Side-chain changes in a nanobody against an ArsR-type helix-turn-helix protein

Target, an HTH arsR-type domain-containing protein from candidate-phyla bacteria: MDIKNVKTLERVFKGVGNHNRIRILLLISEKPAITLDEIVKVMKANYYTIAEHVNRLKSAGLIIKKYQGRFVGHSLSPYGEKMVKILKGFIG

Starting nanobody (VHH): QVKLQESGGGLVQPGGSLRLSCASSVPLSTLLIVGWYRQAPGKQRELVAGILVNGFTRYADSVKGRFTISRDDAKNTVFLQMNSLTTEDTAVYYCNAIKPVERDFIYYWGQGTQVTVSS

Modelled complex:
Amino acid sequence: MDIKNVKTLERVFKGVGNHNRIRILLLISEKPAITLDEIVKVMKANYYTIAEHVNRLKSAGLIIKKYQGRFVGHSLSPYGEKMVKILKGFIG
Amino acid sequence: QVKLQESGGGLVQPGGSLRLSCASSVPLSTLLIVGWYRQAPGKQRELVAGILVNGFTRYADSVKGRFTISRDDAKNTVFLQMNSLTTEDTAVYYCNAIKPVERDFIYYWGQGTQVTVSS
């Protein structure tokens, strides 16, 4: 197994090991291209805390940036779509 | 590559208790979700309970309050404590695990253990 693949797998487990990151991931699935500011408003939490959660989801390969003019939104990657499907089945 | 071995099934009277075990050939920390499913004769396989790698649990409505899922990382084992059993709980119980791999997820199933609730 490639060393890069091992590090990616570790990041996936860290990404979904936090309940707030799971909530953010599900929020992104429902509102494609959602901006960081919009996530902060929905989560009602500190900006820098949310930014860190979003960075960890991106590092896990679960989300990607979507550019809409000057705004940077967030959407699920193909891997993130599979993860959300699994999590939604689990959560019910 | 992941092997799951269920145990603890058997015959029990209504109102009784059983504890199912699912032993994993790999550390539980490498599994995203470990869950228990059941299938009664003539019915579809249904989720009973699941536990996420972060410890978050989920239960089917029909078992909520009676069943408890737990994990012991040192033993690589997930447990299902089943209390207040009724004949409606009679089924083959399967352990299931979801393992993340590069850009995908692999599902593993145990062979199942029979639980029979009858007077």
């Amino acid at each position: 197994m490639d060393i890069k693949n091992v590090k990616t797998l570790e990041r996936v487990f860290k990404g979904v090991g936090n309940h707030n990151r799971i909530r953010i991931l599900l929020l992104i699935s429902e509102k494609p291209a959602i901006t960081l500011d919009e996530i902060v408003k929905v989560m009602k939490a500190n900006y820098y805390t949310i930014a860190e959660h979003v960075n960890r989801l991106k590092s896990a390969g679960l989300i990607i940036k979507k550019y809409q003019g000057r705004f940077v939104g967030h959407s699920l990657s193909p891997y993130g779509e599979k993860m959300v499907k699994i999590l939604k089945g689990f959560i019910g | 590559q992941v092997k799951l071995q269920e145990s603890g099934g058997g015959l029990v009277q209504p109102g009784g208790s059983l504890r199912l075990s699912c032993a994993s050939s790999v550390p539980l920390s490498t599994l995203l979700i470990v869950g228990w499913y059941r299938q009664a004769p003539g019915k579809q396989r249904e989720l009973v309970a699941g536990i996420l790698v972060n410890g978050f649990t989920r239960y089917a409505d029909s078992v909520k309050g009676r069943f408890t899922i737990s994990r012991d990382d040192a033993k690589n084992t997930v447990f299902l404590q089943m209390n207040s059993l009724t004949t409606e709980d009679t089924a083959v119980y399967y352990c299931n695990a979801i393992k993340p791999v590069e850009r995908d997820f692999i599902y593993y199933w145990g062979q199942g253990t029979q639980v029979t609730v009858s007077s």

The site was largely helical and hydrophobic, joining target V12, F13 and G17 near the N terminus with target Y79, K82, M83, I86, F90 and I91 near the C terminus. The binder's CDR1 and CDR2 gathered around target F90 and F13, while CDR3 lay along target Y79 to I86. All structures and binding outcomes here were computed, and none is an experimental measurement. Numbering is sequential along each chain, not by an antibody scheme. Residues belong to the binder unless marked as the target's.

The first variant, I98M+P100V+R103W+D104Y, altered CDR3. I98 had packed against target I86 and P100 against target V12 and F13, while R103 made a backbone hydrogen bond and D104 a salt bridge to target K82. It ranked far lower than the start and gave no reliable pose. Losing both a charge pair and a loop-stiffening proline may have been responsible.

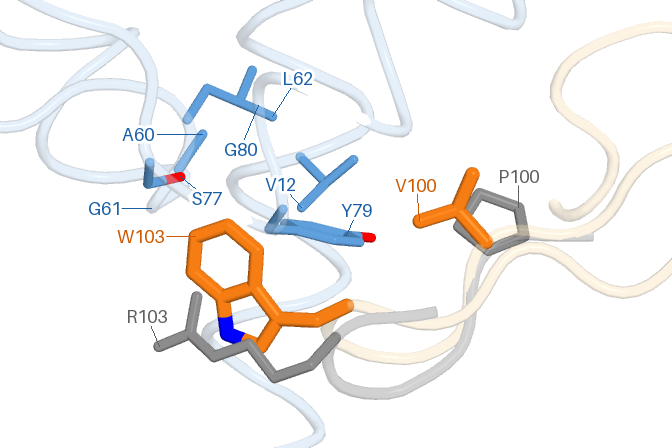
R103W and P100V overlaid on the earlier pose near target V12 and Y79, with old side chains gray, new ones orange and target residues blue. Only one of the repeated predictions is pictured each time, with dashes for its possible hydrogen bonds; a bond that most other predictions lack is treated as absent in the text.

F56I+K99R changed a CDR2 ring resting on target F90 and a CDR3 lysine with no steady partner. It outperformed the start in silico and became the best design so far. I56 only grazed target F90 and R99 found no partner, but the pose shifted: L32 reached target F13, P100 traded target F13 for L9, and N54 left target G17 to hydrogen-bond with target N18. Any benefit probably came from this repositioning.

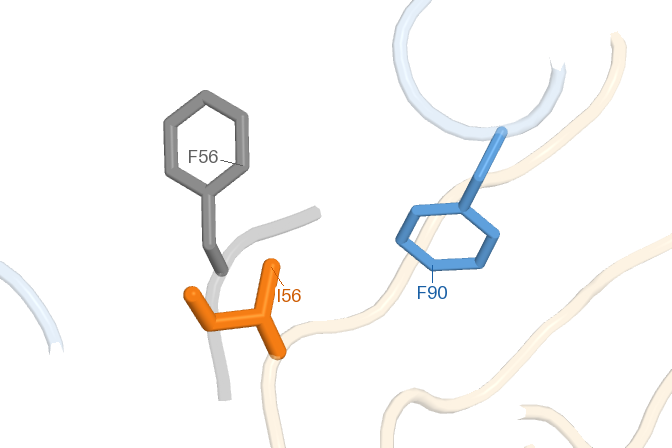
F56I beside target F90.

In S29M+L52M+R103G, S29 had been at the margin of target L9 and K14, L52 against target F13 and F90, and R103 bonded to target K82. The variant ranked about level and was not kept. In a shifted pose, M29 brushed target F13 and M52 lay on target L87 and F90. G103 retained the backbone bond, which evidently needed no arginine side chain.

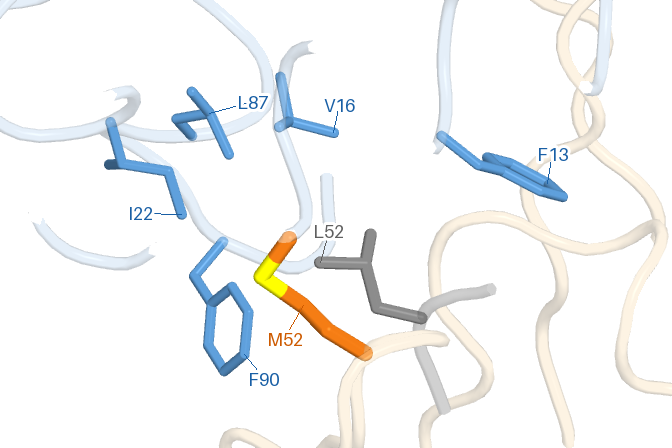
L52M among target F13, L87 and F90.

S29M+L31M+V53F+R103G repeated two of those changes, and also replaced L31, which skimmed target L9, and V53, which touched target F13. This variant ranked higher and was carried forward. The pose moved again, and F53 spanned target F13, V16 and G17, while both methionines stayed peripheral. T30 gained target L9 and P100 gained target V12 and F13, although N54 lost its hydrogen bond. The ring was the likeliest contributor, since a glycine leaves a helix surface open to a broad side chain.

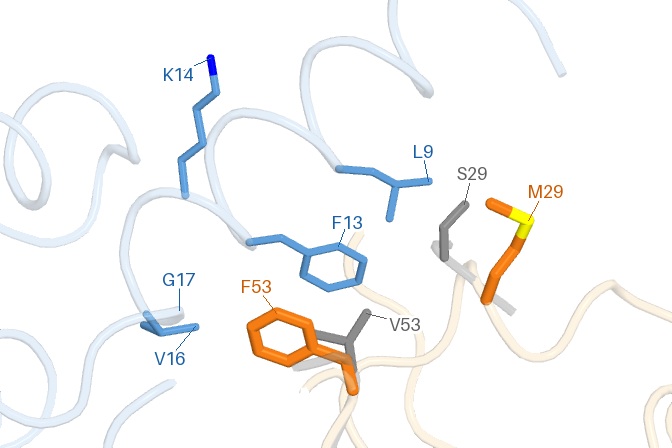
V53F and S29M near target F13, V16 and G17.

M31I+V101F+F105L involved a marginal contact with target F13, the backbone bond from V101 to target Y79, and the packing of F105 across target Y79, K82, M83 and I86. It underperformed heavily in silico, with no dependable pose. Leucine may have been too small to replace that ring, although the added bulk at 101 could also have interfered.

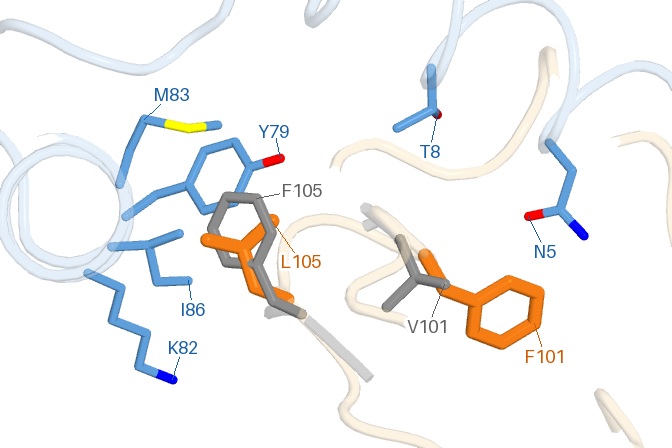
F105L and V101F near target Y79, K82, M83 and I86.

Next came T30I+L52M, where T30 had lain against target M1 and L9, and L52 against target F90. The pair outperformed the best design so far in silico and replaced it. Both positions kept their partners, and R58 gained hydrogen bonds to the backbone of target F90 and I91. P100 lost target F13, and E102 lost polar links to target T8 and R11. Isoleucine plausibly suited its nonpolar neighbors better than threonine, but the two effects were not separated.

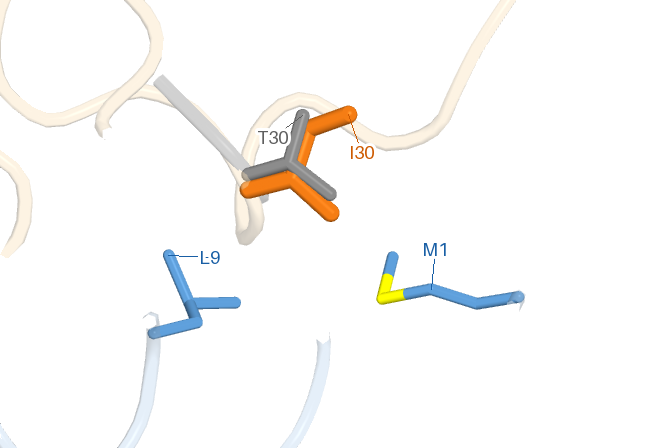
T30I beside target M1 and L9.

F53L+N54L changed the ring covering target F13, V16 and G17 and an asparagine that scarcely reached the latter two. The result ranked far lower. L53 held only target F13, which L32 no longer touched. New contacts from L54 to target G17 and I56 to target H19 apparently could not make up for the ring.

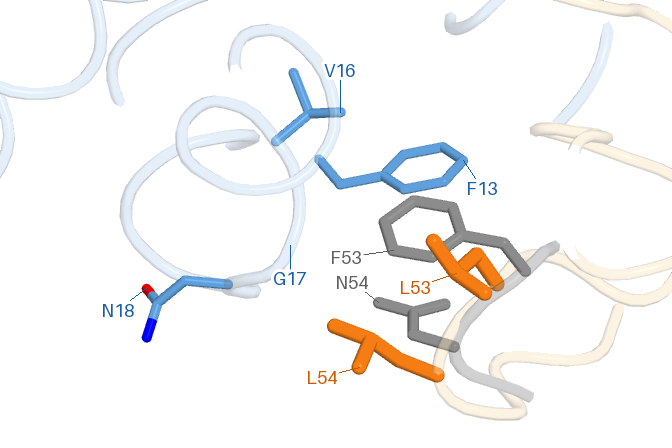
F53L and N54L near target F13, V16, G17 and N18.

G50L+F53L+T57E+E102P combined the same ring replacement with changes at G50 and T57, both on the fringe of target F90, and E102, on the fringe of target T8. It too underperformed by a wide margin in silico. L50 packed onto target F90, but L53 lay on target L9 and F13, away from V16 and G17. I30 lost target L9 and L32 moved from target F13 to V12, suggesting a less favorable fit for both loops.

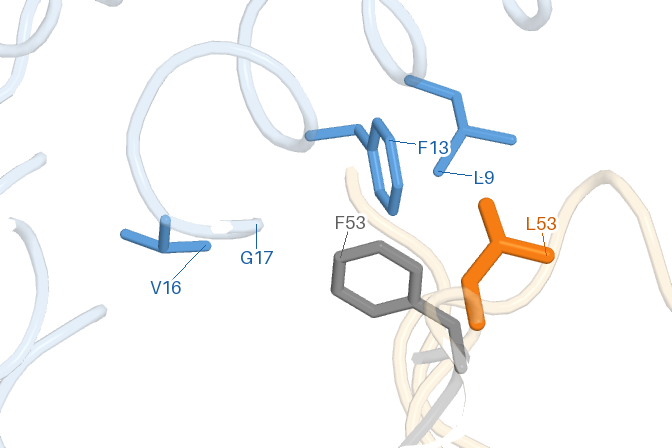
F53L among target L9, F13, V16 and G17.

I30T+T57S+R58V+F105G altered the I30 contact with target M1 and L9, the peripheral T57, the R58 bonds to target F90 and I91, and the F105 packing on target Y79 to I86. The variant ranked far lower, and no pose could be trusted. Valine has no side-chain hydrogen-bond donor and glycine no side chain, so two anchors were probably lost together.

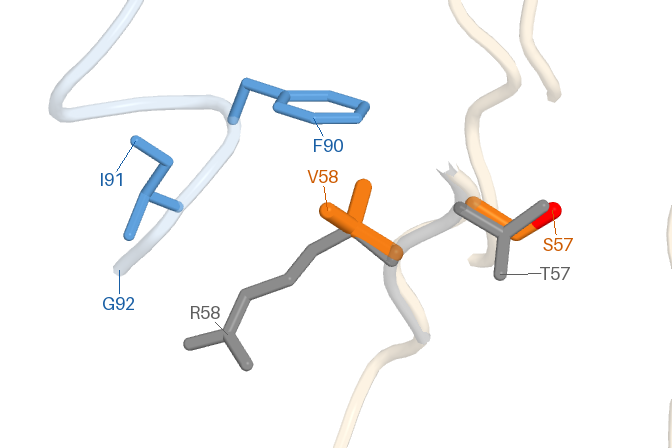
R58V and T57S overlaid on the earlier pose near target F90, I91 and G92.

In L32W+T57V+F105Y, L32 had bridged target F13 and M83, T57 had skirted target F90, and F105 had covered target Y79, K82, M83 and I86. A large drop in rank followed, again without a reliable pose. Tryptophan may have crowded the space between the helices, or the tyrosine hydroxyl may have been poorly accommodated.

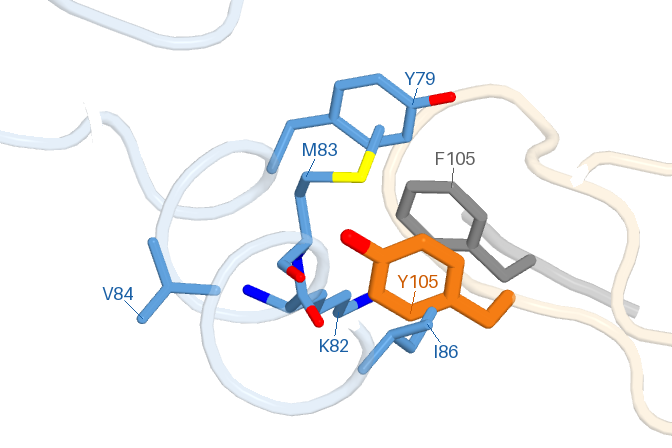
F105Y overlaid on the earlier pose near target Y79, K82, M83 and I86.

F53Y+R58H+D104E+Y107E changed the residues facing target F13, V16 and G17 (F53), F90 and I91 (R58), K82 (D104) and I86 (Y107). It underperformed in silico. Y53 bonded to the backbone of target F13 but lost target V16, H58 kept only the hydrogen bond to target I91, and E104 preserved the salt bridge. E107 made no steady contact, consistent with a carboxylate being a poor partner for isoleucine.

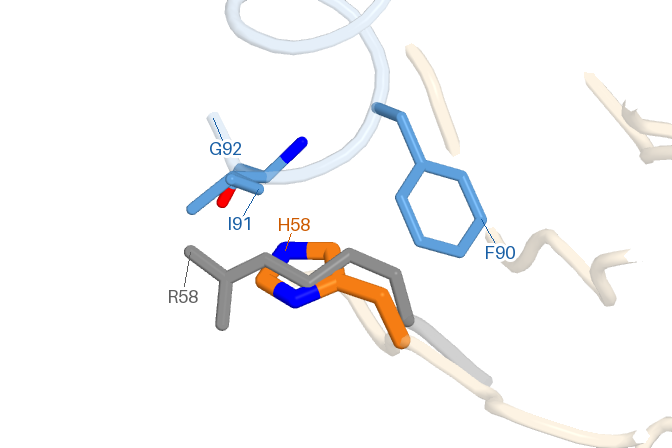
R58H beside target F90, I91 and G92.

L32I+I33V+I56G+R99F altered L32, between target F13 and M83, I33 and I56, both on target F90, and R99, which brushed target N5. Its rank was much lower. F99 reached target L9 and V33 stayed on target F90, but I32 lost target M83 and G56 had no partner. The R58 hydrogen bonds and the Y107 contact also disappeared, so reshaping and trimming the hydrophobic center may have loosened its surroundings.

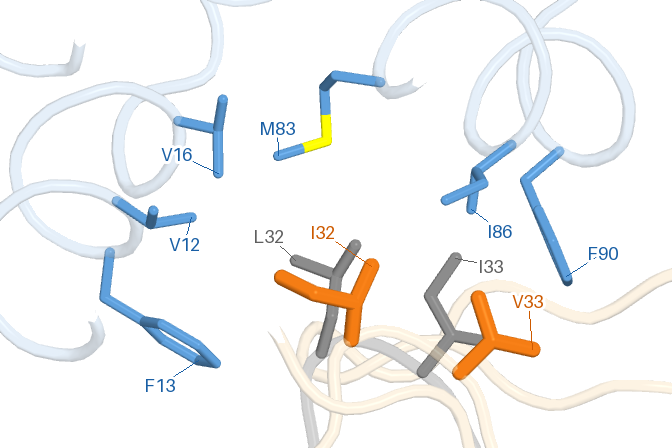
L32I and I33V near target F13, M83 and F90.

V34L+I56F+R58N changed V34, which had no steady target contact, I56, which rested on target F90, and R58, bonded to the backbone of target F90 and I91. It ranked higher and became the best design so far. L34 stayed off the interface, N58 kept both bonds with a shorter side chain, and framework L47 gained target F90. F56 now lay on target H19 and I22, rather than on F90 as at the start, which may explain why a ring dropped earlier was compatible with a gain here.

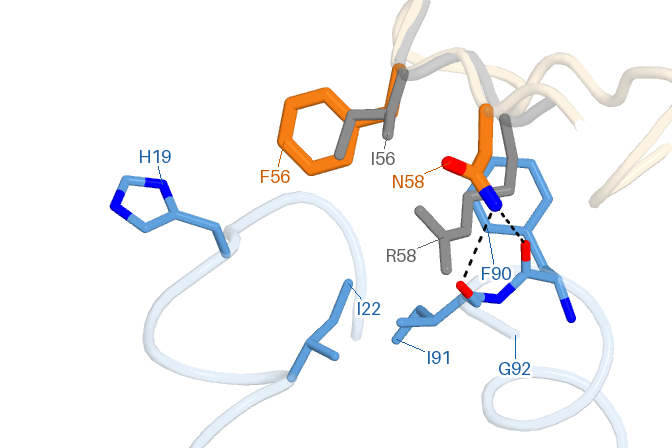
R58N and I56F near target H19, I22, F90 and I91.

I30T+F53V restored two starting residues, where I30 had touched target L9 and F53 had covered target F13, V16 and G17. The variant underperformed in silico. T30 still met target L9, whereas V53 reached only target F13. Reduced coverage at 53 was the more visible explanation, even though N54 picked up target G17.

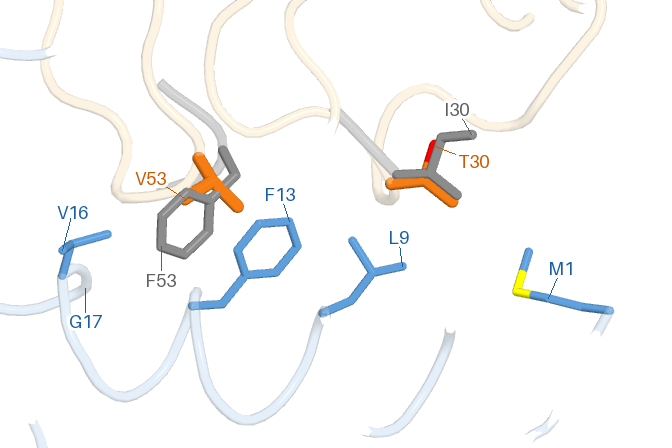
I30T and F53V near target L9, F13, V16 and G17.

M52L+F53V paired that same reversion at 53 with one at M52, which had packed on target I22 and F90. This also ranked lower. L52 lost target I22, and V53 again lost target V16 and G17. The shared change pointed to the ring at 53, without excluding a role for methionine's longer reach.

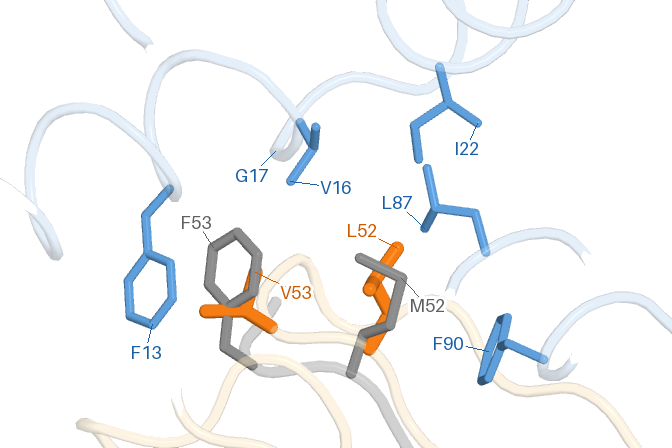
M52L and F53V near target F13, V16, I22 and F90.

F53I+P100A+G103L+F105M replaced the rings on target F13 to G17 and Y79 to I86, the proline on target L9 and V12, and the glycine bonded to target K82. It underperformed severely in silico and yielded no credible pose. Hydrophobicity alone seemed insufficient to stand in for these shapes.

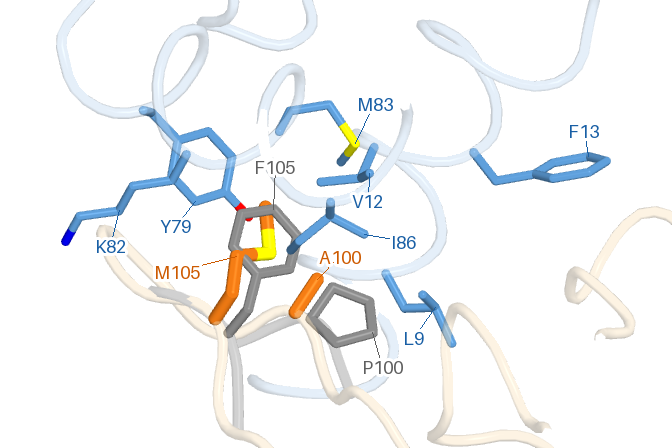
F105M and P100A near target L9, V12, Y79 and I86.

In M52L+N58R+G103M+Y107N, the original residues had contacted target I22 and F90 (M52), F90 and I91 (N58), K82 (G103) and I86 (Y107). The variant ranked far lower. R58 and M103 maintained the hydrogen bonds, but L52 lost target I22 and N107 lost target I86. Reduced nonpolar packing probably contributed, though the contacts did not fully explain so large a drop.

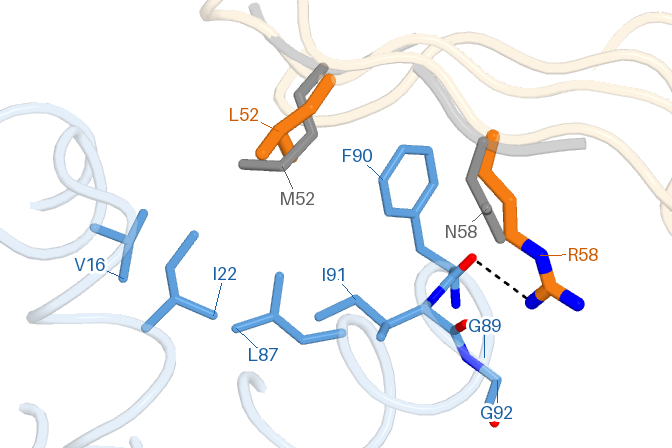
N58R and M52L near target I22, F90 and I91.

F53L+N58G changed the ring over target F13, V16 and G17 and the amide bonded to target F90 and I91. It underperformed the best design so far in silico. L53 again lay on target L9 and F13, I30 lost target L9, and G58 made neither hydrogen bond. Either change could have accounted for the decline.

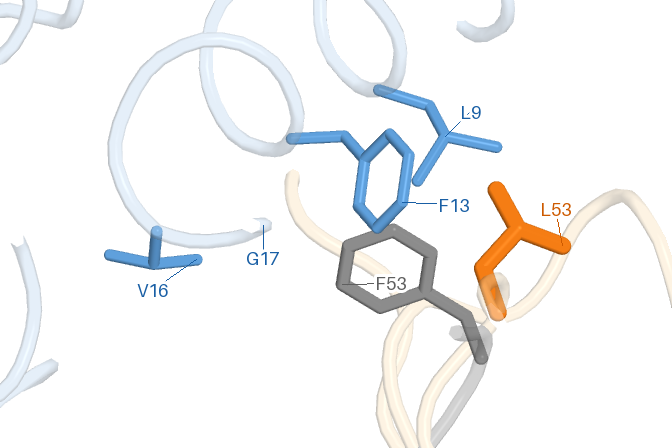
F53L among target L9, F13, V16 and G17.

R99S+E102Y+G103T+F105W altered R99 and E102, which grazed target N5 and target K4 and T8 respectively, G103, bonded to target K82, and F105, on target Y79 to I86. It ranked much lower. W105 kept all four partners and added target V12, and Y102 made a backbone bond to target N5, but T103 lost the bond to target K82. A larger ring or a branched threonine may have distorted the loop despite the added contacts.

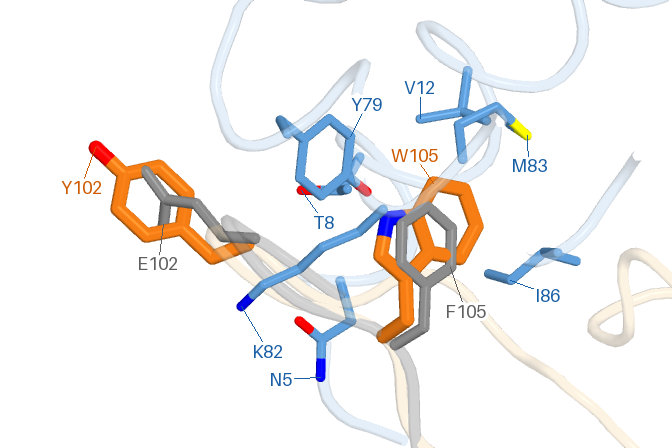
F105W and E102Y near target N5, V12, Y79 and K82.

The best design overall came from the V34L+I56F+R58N variant and ranked far higher than the start, with a confidently predicted interface. Its net changes were S29M+T30I+L31M+V34L+L52M+V53F+R58N+K99R+R103G.

Final nanobody: QVKLQESGGGLVQPGGSLRLSCASSVPLMIMLILGWYRQAPGKQRELVAGIMFNGFTNYADSVKGRFTISRDDAKNTVFLQMNSLTTEDTAVYYCNAIRPVEGDFIYYWGQGTQVTVSS

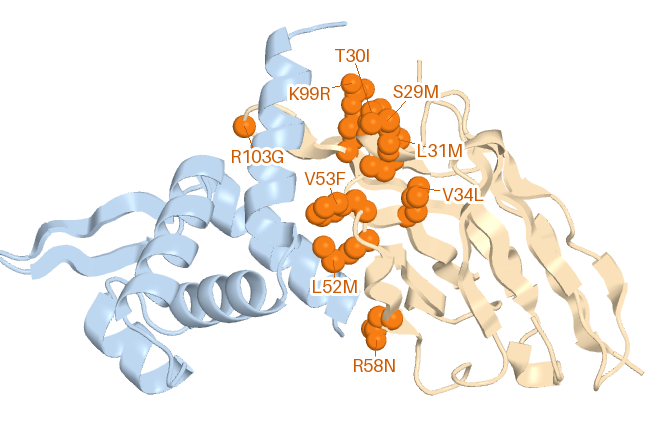
The whole final complex, with the target pale blue, the binder pale orange and side chains differing from the start as orange spheres.

The predictions favored phenylalanine at 53, over target F13, V16 and G17, and at 105, across target Y79, K82, M83 and I86. Every variant replacing either ranked lower, even with another aromatic residue, although other changes always came along. Around these rings, the favored design had nonpolar side chains: I30 and P100 on target L9, L32 between target F13 and M83, I33, L47 and M52 on target F90, F56 on target H19 and I22, and I98 and Y107 on target I86.

The favored polar contacts were an asparagine or arginine at 58 bonding to the backbone of target F90 and I91, an acid at 104 paired with target K82, and backbone bonds from V101 and G103 to target Y79 and K82. The predictions argued against shrinking the hydrophobic center, putting a small polar or charged residue at 107, removing the hydrogen-bonding side chain at 58, or changing several CDR3 contact residues at once.